Mutating a nanobody against a DUF3781 domain-containing protein

The target is a DUF3781 domain-containing protein from an unclassified Spiroplasma: MSFYQKNEYNLSTHSYYRIKQRLNLNVSDLELRGKVNEIISRSTYSWETKKDLYIQSNINEIYFVIDKASKLIVTATKISYSKQLEILENEK

The starting nanobody, numbered sequentially along its chain, is: QVQLVETGGGLVQAGGSLRLSCAASGNIFSININGWFRQAPGKQRELVAAISSNGIPEYADSVKGRFTISRDNTKGSVYLQMNSLKPEDTAVYYCAALAQVGPNNNRLYWGRGTQVTVSS

Here is the predicted structure of the unmutated complex.
């Protein structure tokens, strides 16, 4: 059973290279959006601020950072346990 | 819904030790991360230590080697062992938990805080 919708999240122009590199994905740029949304659909851990959604990729402790209003994946980056708490503590 | 209660604060002389405890209660599926923050008068609240559900700790540089965070998954309790205390450790200490309270619903919860005072 599929838990994802095709093209739910778009990638920002600046995120393509970082996502492929940090997640070690060997797919074409054409395939990248679909692959990323598949990974997101399987995720079991996420949290959010007012502006951003943070979804664990389960690859190298990388989180997708998504702007909630635009549904754009802005970046993919490691977020330590300490940093997760700090991000949420600083939420205004 | 979710409540965190700290105990174990108090007055201690420099070089001494103190152990803080935090108990969580309420409608909780799981706690993904526990943490301790502290706030001294006139300062911003700062992270002291965090621990994952797998027991992996992380520490602020200022307390590394002196403080130990731990959790007891059976009791749902989190502890902060504070050794070699210094006057600059004086602060209100807050327990924090990033808890799952429903499917895809993770929220940060805070205790009310406990005062730690380290005299010279």
């Amino acid at each position: 059973m599929s838990f994802y919708q095709k093209n739910e999240y778009n990638l920002s122009t600046h995120s393509y290279y970082r996502i492929k590199q940090r997640l070690n994905l060997n797919v074409s740029d054409l395939e990248l959006r679909g692959k990323v949304n598949e990974i997101i659909s399987r995720s079991t851990y996420s949290w959010e601020t007012k502006k951003d959604l943070y979804i664990q990729s389960n690859i190298n402790e990388i989180y997708f950072v998504i702007d909630k209003a635009s549904k754009l994946i802005v970046t993919a980056t490691k977020i330590s346990y300490s940093k997760q708490l700090e991000i949420l503590e600083n939420e205004k | 819904q979710v409540q965190l209660v700290e105990t174990g604060g108090g007055l201690v002389q420099a070089g001494g030790s103190l152990r803080l405890s935090c108990a969580a209660s309420g409608n909780i599926f799981s706690i993904n991360i526990n943490g301790w923050f502290r706030q001294a008068p006139g300062k911003q609240r700062e992270l002291v230590a965090a621990i994952s559900s797998n027991g992996i700790p992380e520490y602020a540089d200022s307390v590394k080697g002196r403080f130990t965070i731990s959790r007891d998954n059976t009791k749902g309790s989190v502890y902060l062992q504070m050794n070699s205390l210094k006057p600059e450790d004086t602060a209100v200490y807050y327990c924090a938990a990033l808890a799952q309270v429903g499917p895809n619903n993770n929220r940060l919860y805070w205790g009310r805080g406990t005062q730690v005072t380290v005299s010279s």

All structures and binding effects described here are computed predictions, not measurements.

The first variant combines G35->N in CDR1, where the glycine grazes target L85, with L108->M in CDR3, where the leucine rests on target L88. With these mutations, the nanobody is predicted to bind far more loosely than the starting design, which remains the incumbent. No reliable pose emerges, though one possibility is that a side chain at position 35 crowds the target helix bearing L85.

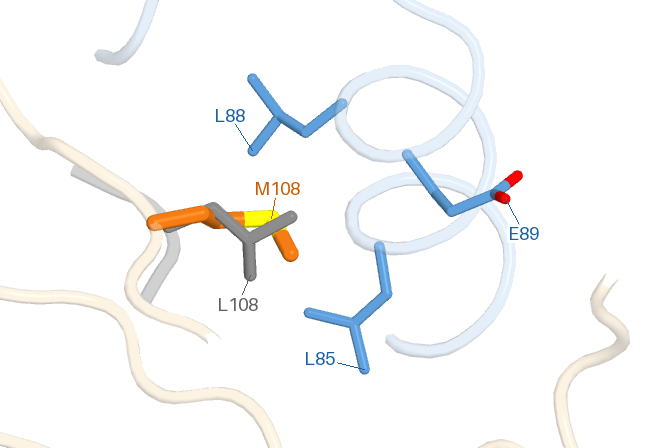
L108->M laid onto the earlier pose, with the old side chain gray, the new one orange, and target L85, L88 and E89 blue. These views use one predicted model apiece and draw its polar contacts as dashes; the text goes by what most predictions agree on, which may be fewer bonds.

I33->S and A50->F alter an isoleucine lying against target Y81, Q84 and L85 and an alanine that also meets Y81. Introducing them sharply decreases predicted affinity, and the binding geometry is uncertain. Serine gives up nonpolar surface while phenylalanine adds bulk beside the target tyrosine, so either could spoil the fit.

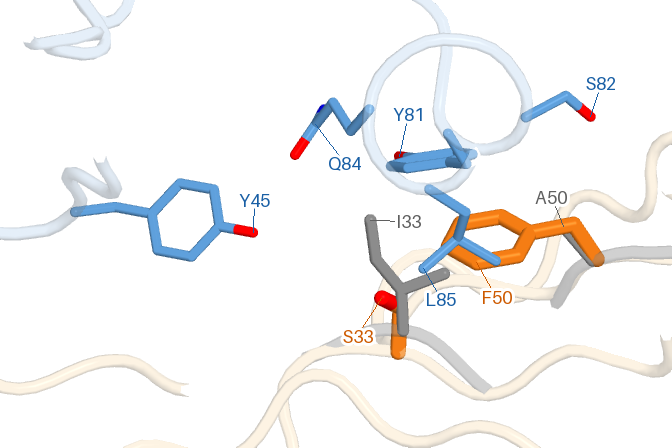
I33->S and A50->F on the earlier pose, with target Y45, Y81, Q84 and L85.

I33->M changes that same isoleucine, while N106->Y replaces an asparagine hydrogen-bonded to the backbone of target S46. The pair is likely very detrimental to binding. M33 keeps target Y81 and L85, Y106 meets target Y45 and pairs backbones with S46, and binder N104 gains contacts. However, binder I56 and E58 lose their hold on target Y81, suggesting that disturbance there outweighs the gains.

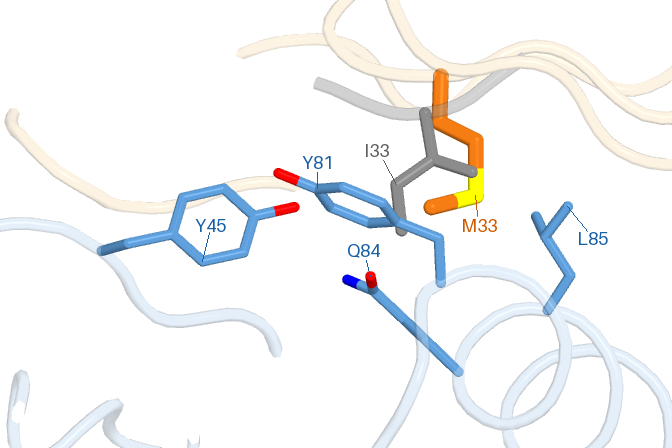
I33->M among target Y45, Y81, Q84 and L85.

Next, I33->F comes with E58->H. The CDR2 glutamate lies against target Y81 and hydrogen-bonds to the backbone of Y81 and S82 and to the S82 side chain. The modelled interaction loses much of its strength and has no dependable pose. A carboxylate suits the exposed backbone amides at the start of a helix, and histidine may substitute poorly, although the ring at 33 could also be responsible.

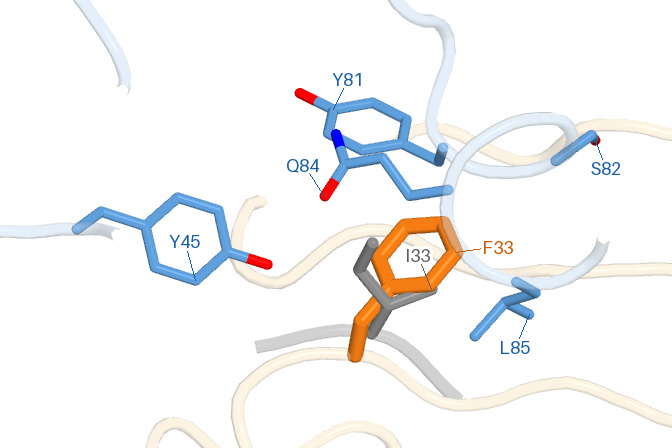
I33->F on the earlier pose, beside target Y45, Y81, Q84 and L85.

Another variant carries G35->R, N104->L, N106->S and L108->K. Binder N104 has no steady partner, while G35, N106 and L108 meet target L85, S46 and L88, respectively. Once these are adopted, the nanobody is expected to bind much more loosely. Its placement is unclear, but putting charged side chains against two target leucines is plausibly costly.

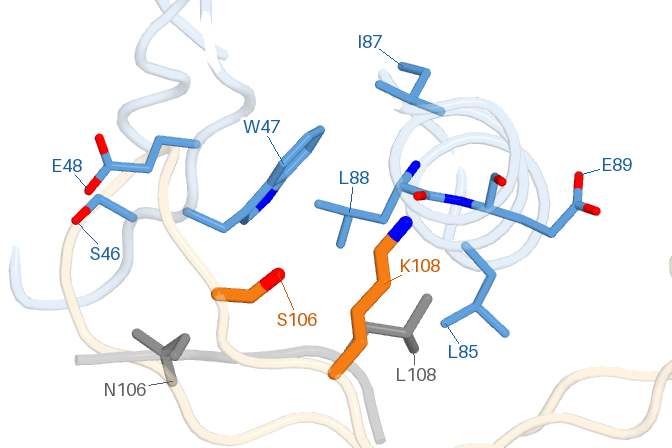
N106->S and L108->K on the earlier pose, with target S46, W47, L88 and E89.

N32->F and I56->F put rings where the asparagine touches target Y45 and the isoleucine touches target Y81. They leave predicted affinity about unchanged, and the incumbent stays. F32 still lies on Y45 and F56 only brushes Y81, so the added aromatic surface seems to find little to bury.

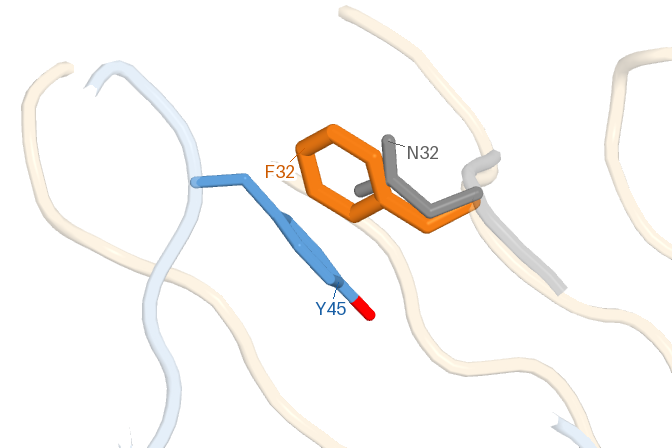
N32->F beside target Y45.

N32->Q, I33->S, S52->N and N104->S arrive together. Binder N32 contacts target Y45, I33 and S52 share target Y81, and N104 is unengaged. The set is likely to harm binding severely. Without a trustworthy pose I cannot assign a cause, although serine again removes hydrophobic cover at 33.

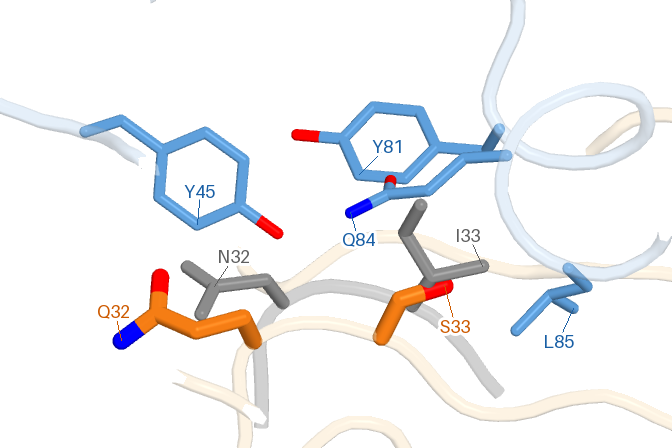
I33->S and N32->Q near target Y45, Y81, Q84 and L85.

N32->W, E58->L, N106->W and L108->Y replace the respective partners of target Y45, the Y81–S82 pair, S46 and L88. The computed interaction is far weaker than the incumbent's, with no settled arrangement. Leucine cannot make the glutamate's hydrogen bonds, but that loss cannot be separated from the effects of the new rings.

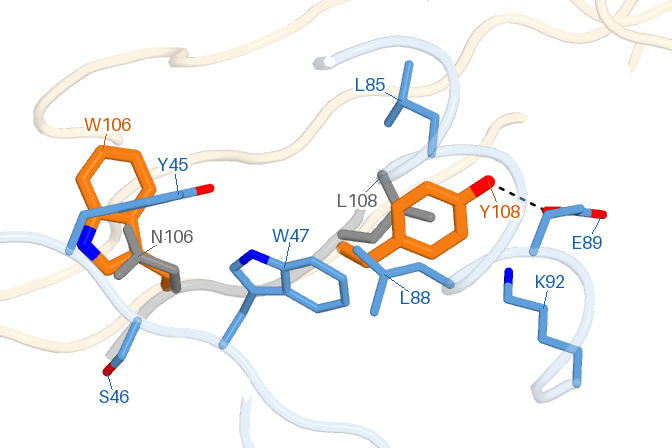
L108->Y and N106->W with target Y45, S46, W47, L88 and E89.

N32->L and N106->Y exchange the asparagines that meet target Y45 and the S46 backbone. With both in place, the nanobody is predicted to hold the target far more loosely. No credible pose is available to explain this. Tyrosine at 106 has now appeared in two poor variants, though never alone.

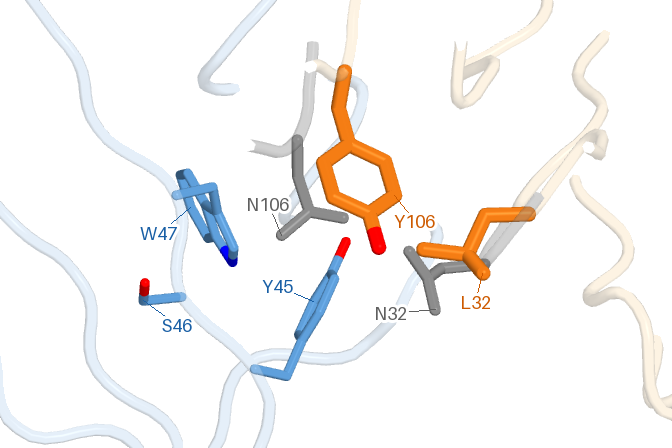
N106->Y and N32->L beside target Y45, S46 and W47.

I33->V shortens the side chain against target Y81, Q84 and L85, and N106->H replaces the partner of target S46. Introducing them increases predicted affinity, making this the new incumbent. V33 retains Y81 and L85, while H106 lies on target Y45 and makes a backbone-to-backbone hydrogen bond with S46. Binder L98 also reaches Y45, and binder N105 touches S46 and hydrogen-bonds to target E48. My reading is that CDR3 engages the target strand more fully while valine preserves the fit around Y81, but neither mutation is isolated.

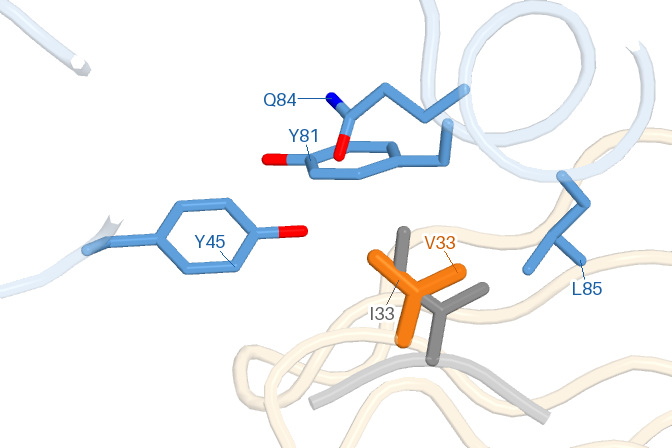
I33->V among target Y45, Y81, Q84 and L85.

On that background come G35->V, E58->L, Q100->T and L108->H. Binder G35 and L108 face target L85 and L88, E58 holds target Y81 and S82, and Q100 has no consistent contact. The combination is likely very damaging to binding, and its pose is unresolved. Crowding at 35 and lost hydrogen bonds at 58 are both reasonable suspects.

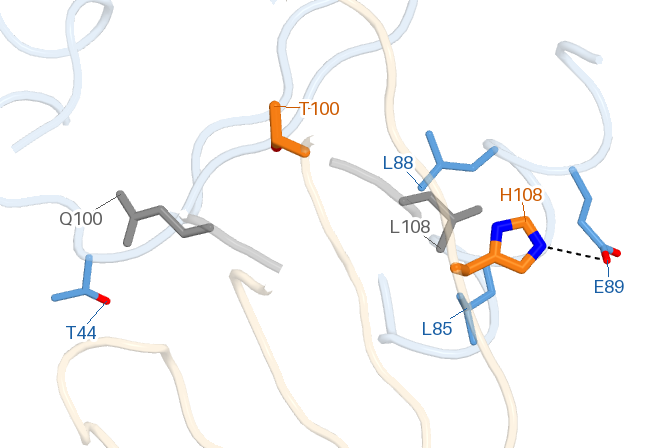
L108->H and Q100->T with target T44, L85, L88 and E89.

S52->V and L108->I place beta-branched residues where serine meets target Y81 and leucine meets target L88. The modelled interaction loses a great deal of strength against the incumbent. The nanobody cannot be placed reliably, so it is only a guess that branching near the backbone fits one of these sites badly.

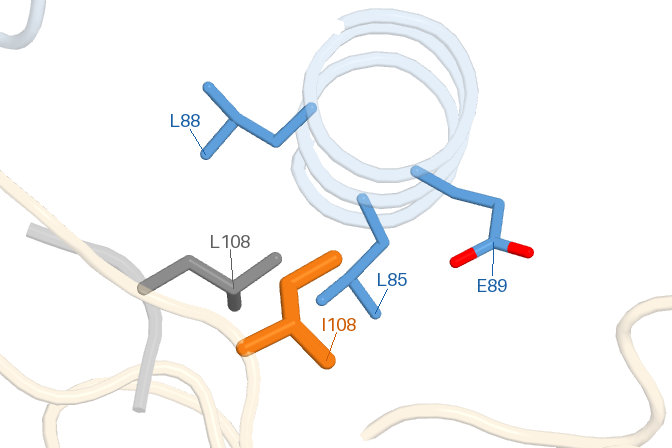
L108->I beside target L85, L88 and E89.

N32->G removes the side chain touching target Y45, and L108->Y enlarges the one on target L88. With this pair, the nanobody is predicted to bind more tightly, and both mutations carry forward. G32 hardly reaches Y45, but Y108 spreads across target L85, L88 and E89 and hydrogen-bonds to E89. Binder W110 shifts from E89 to target K92, binder R45 sits near that like charge, and binder L98 leaves Y45. Tyrosine seems suited to a leucine patch with an acidic rim, although the glycine may contribute, and the same tyrosine did not rescue the earlier variant containing it.

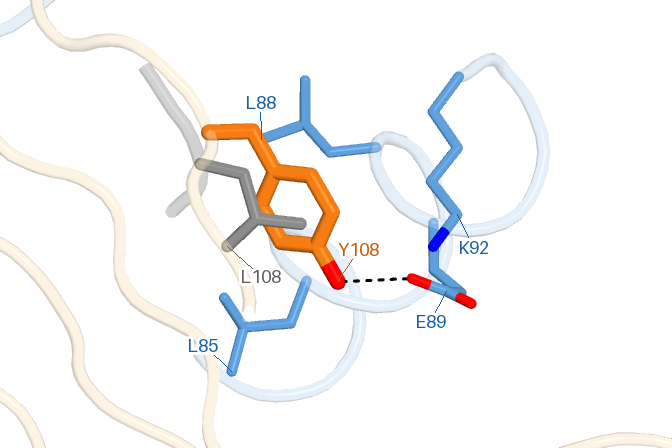
L108->Y against target L85, L88, E89 and K92.

E58->I and N105->T change the glutamate bonded to target Y81 and S82 and the asparagine contacting target S46 and E48. Introducing them greatly lowers predicted affinity and leaves no convincing pose. The simplest inference is again the loss of the glutamate's hydrogen bonds, perhaps compounded at 105.

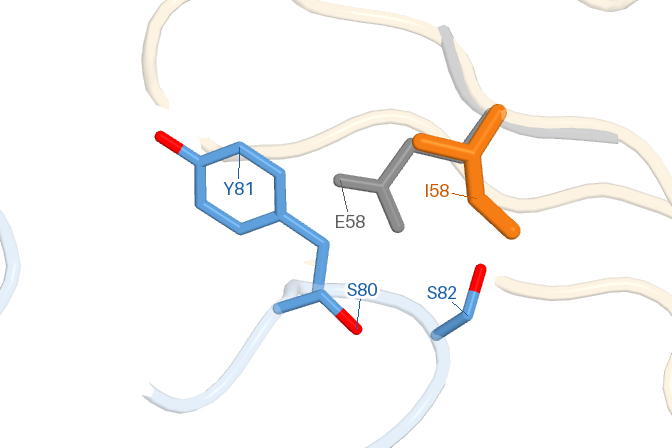
E58->I on the earlier pose, beside target S80, Y81 and S82.

The next variant combines I56->S, L98->T, N104->R and N105->L. In the incumbent, I56 touches target Y81, L98 touches target W47 and L88, N104 has no stable partner, and N105 meets target S46 and E48. The computed interaction gains strength, and this variant becomes the incumbent.

R104 now runs along target S43, T44, Y45 and S46, touches I55, hydrogen-bonds to the I40 backbone and pairs its own backbone with that of S46. L105 lies against target W47 and E48, T98 hydrogen-bonds to target Y45, and S56 only skims target Y81. Arginine offers both a long packing surface and a tip suited to backbone carbonyls, which probably helps, though the gain belongs to the whole set.

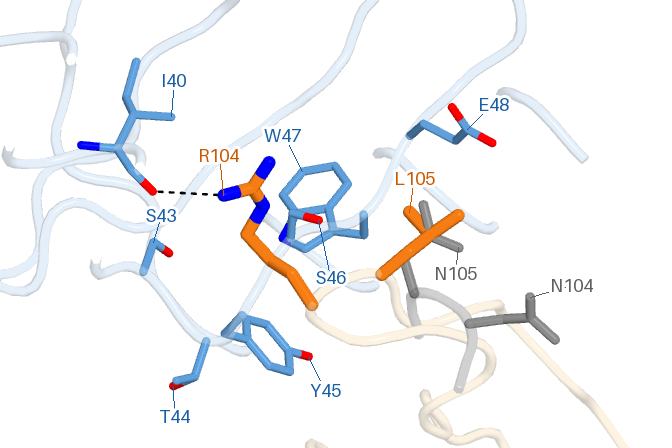
N104->R and N105->L, with the old binder laid onto the new pose, beside target I40 and S43 through E48.

A50->E and S56->W alter two small residues at target Y81, the alanine in firm contact and the serine at its fringe. They are likely strongly detrimental to binding. The geometry is undetermined, but both replacements tried at 50 are much larger than alanine, so space beside the tyrosine may be limited.

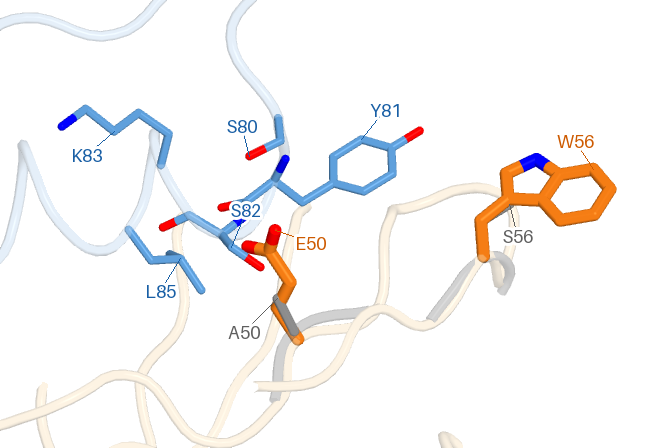
A50->E and S56->W on the earlier pose, with target S80, Y81, S82, K83 and L85.

S52->T, E58->K, T98->V and Y108->R span the interface. Binder S52 and E58 hold target Y81, T98 bonds to target Y45, and Y108 covers target L85, L88, E89 and K92. The predicted interaction weakens greatly, and the nanobody sits differently. K58 and R108 form salt bridges with target E89 and E91, respectively, T52 touches target Y81 and L85, and V98 meets target Q84, I87 and L88. The new charge pairs apparently cannot make up for the original anchors.

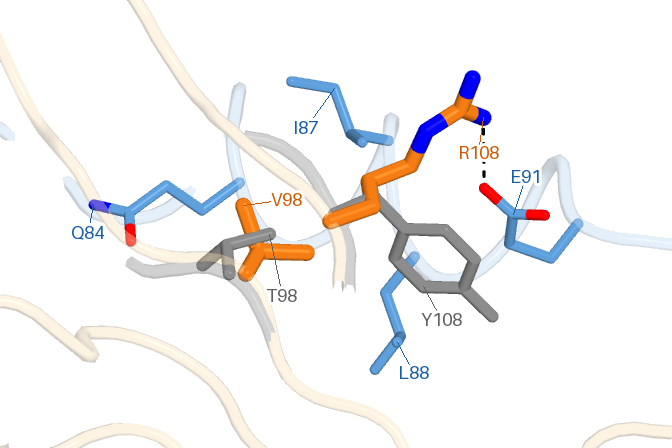
Y108->R and T98->V, with the old binder laid onto the new pose, near target Q84, I87, L88 and E91.

G35->L and L105->F enlarge the glycine just reaching target L85 and the leucine on target W47 and E48. So changed, the nanobody is expected to bind far more loosely, and no clear pose results. Every variant with a side chain at 35 has fared badly, which points to crowding, though each carried other mutations.

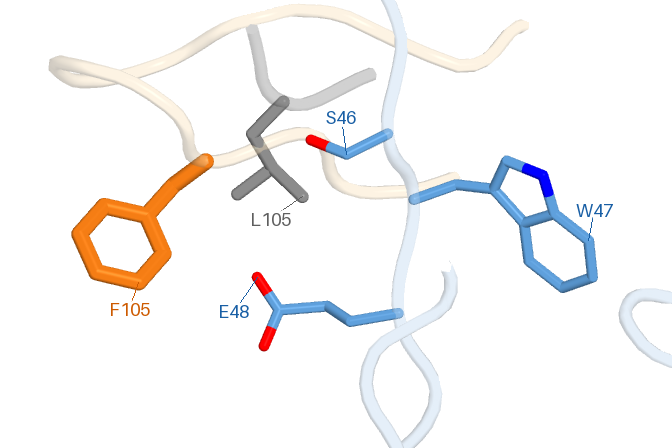
L105->F beside target S46, W47 and E48.

R104->L and L105->M replace the arginine spanning target I40, S43 through S46 and I55, and the leucine on target W47 and E48. Introducing them decreases predicted affinity, so the incumbent stands. M105 touches target Y4, S46, W47, E48 and L53, but L104 finds no lasting contact. The methionine's wider reach seems insufficient to repay the arginine's lost packing and hydrogen bonds.

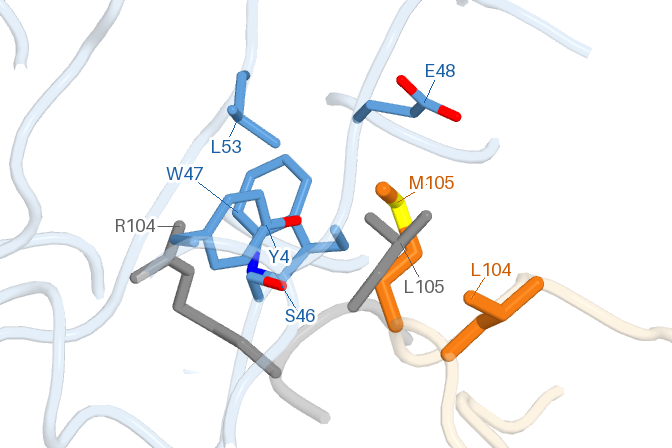
R104->L and L105->M, with the old binder laid onto the new pose, near target Y4, S46, W47, E48 and L53.

The best design overall carries N32->G, I33->V, I56->S, L98->T, N104->R, N105->L, N106->H and L108->Y. It has a confidently modelled interface and is predicted to bind far better than the starting nanobody.

Its sequence is: QVQLVETGGGLVQAGGSLRLSCAASGNIFSIGVNGWFRQAPGKQRELVAAISSNGSPEYADSVKGRFTISRDNTKGSVYLQMNSLKPEDTAVYYCAATAQVGPRLHRYYWGRGTQVTVSS

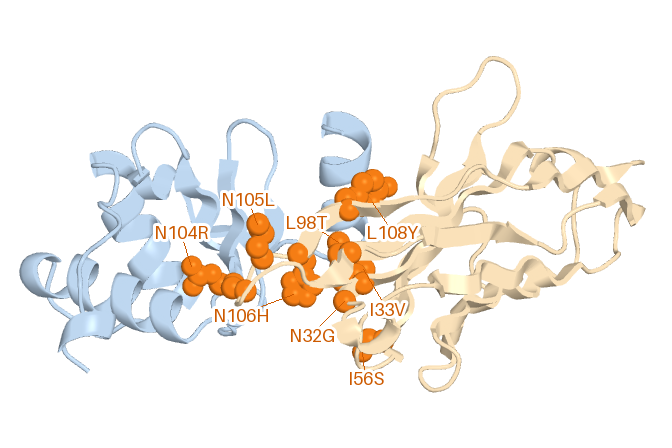
The final complex, with the target pale blue, the binder pale orange and the mutated side chains as orange spheres.

The predictions favor a binder that holds both the target helix beginning at Y81 and the loop and strand from S43 to E48. Around target Y81, they favor compact binder residues, V33, A50 and S52, with E58 supplying hydrogen bonds at the start of the helix. Framework F37 and L47 cover target L85, framework R45 forms a salt bridge with target E89, and binder Y108 offers a ring to the leucines and a hydroxyl to E89. Along the loop and strand, the preferred CDR3 has a small hydrogen-bonding residue at 98, arginine at 104, leucine at 105 and histidine at 106, with backbone pairing to target S46. Binder positions 32 and 56 can be small.

The predictions argue against replacing binder E58, adding a side chain at 35, enlarging 50 or 52, putting serine or a longer or bulkier residue at 33, placing a positive charge at 108, or trading R104 for leucine. Because every mutation came with others, these preferences are inferences from combinations.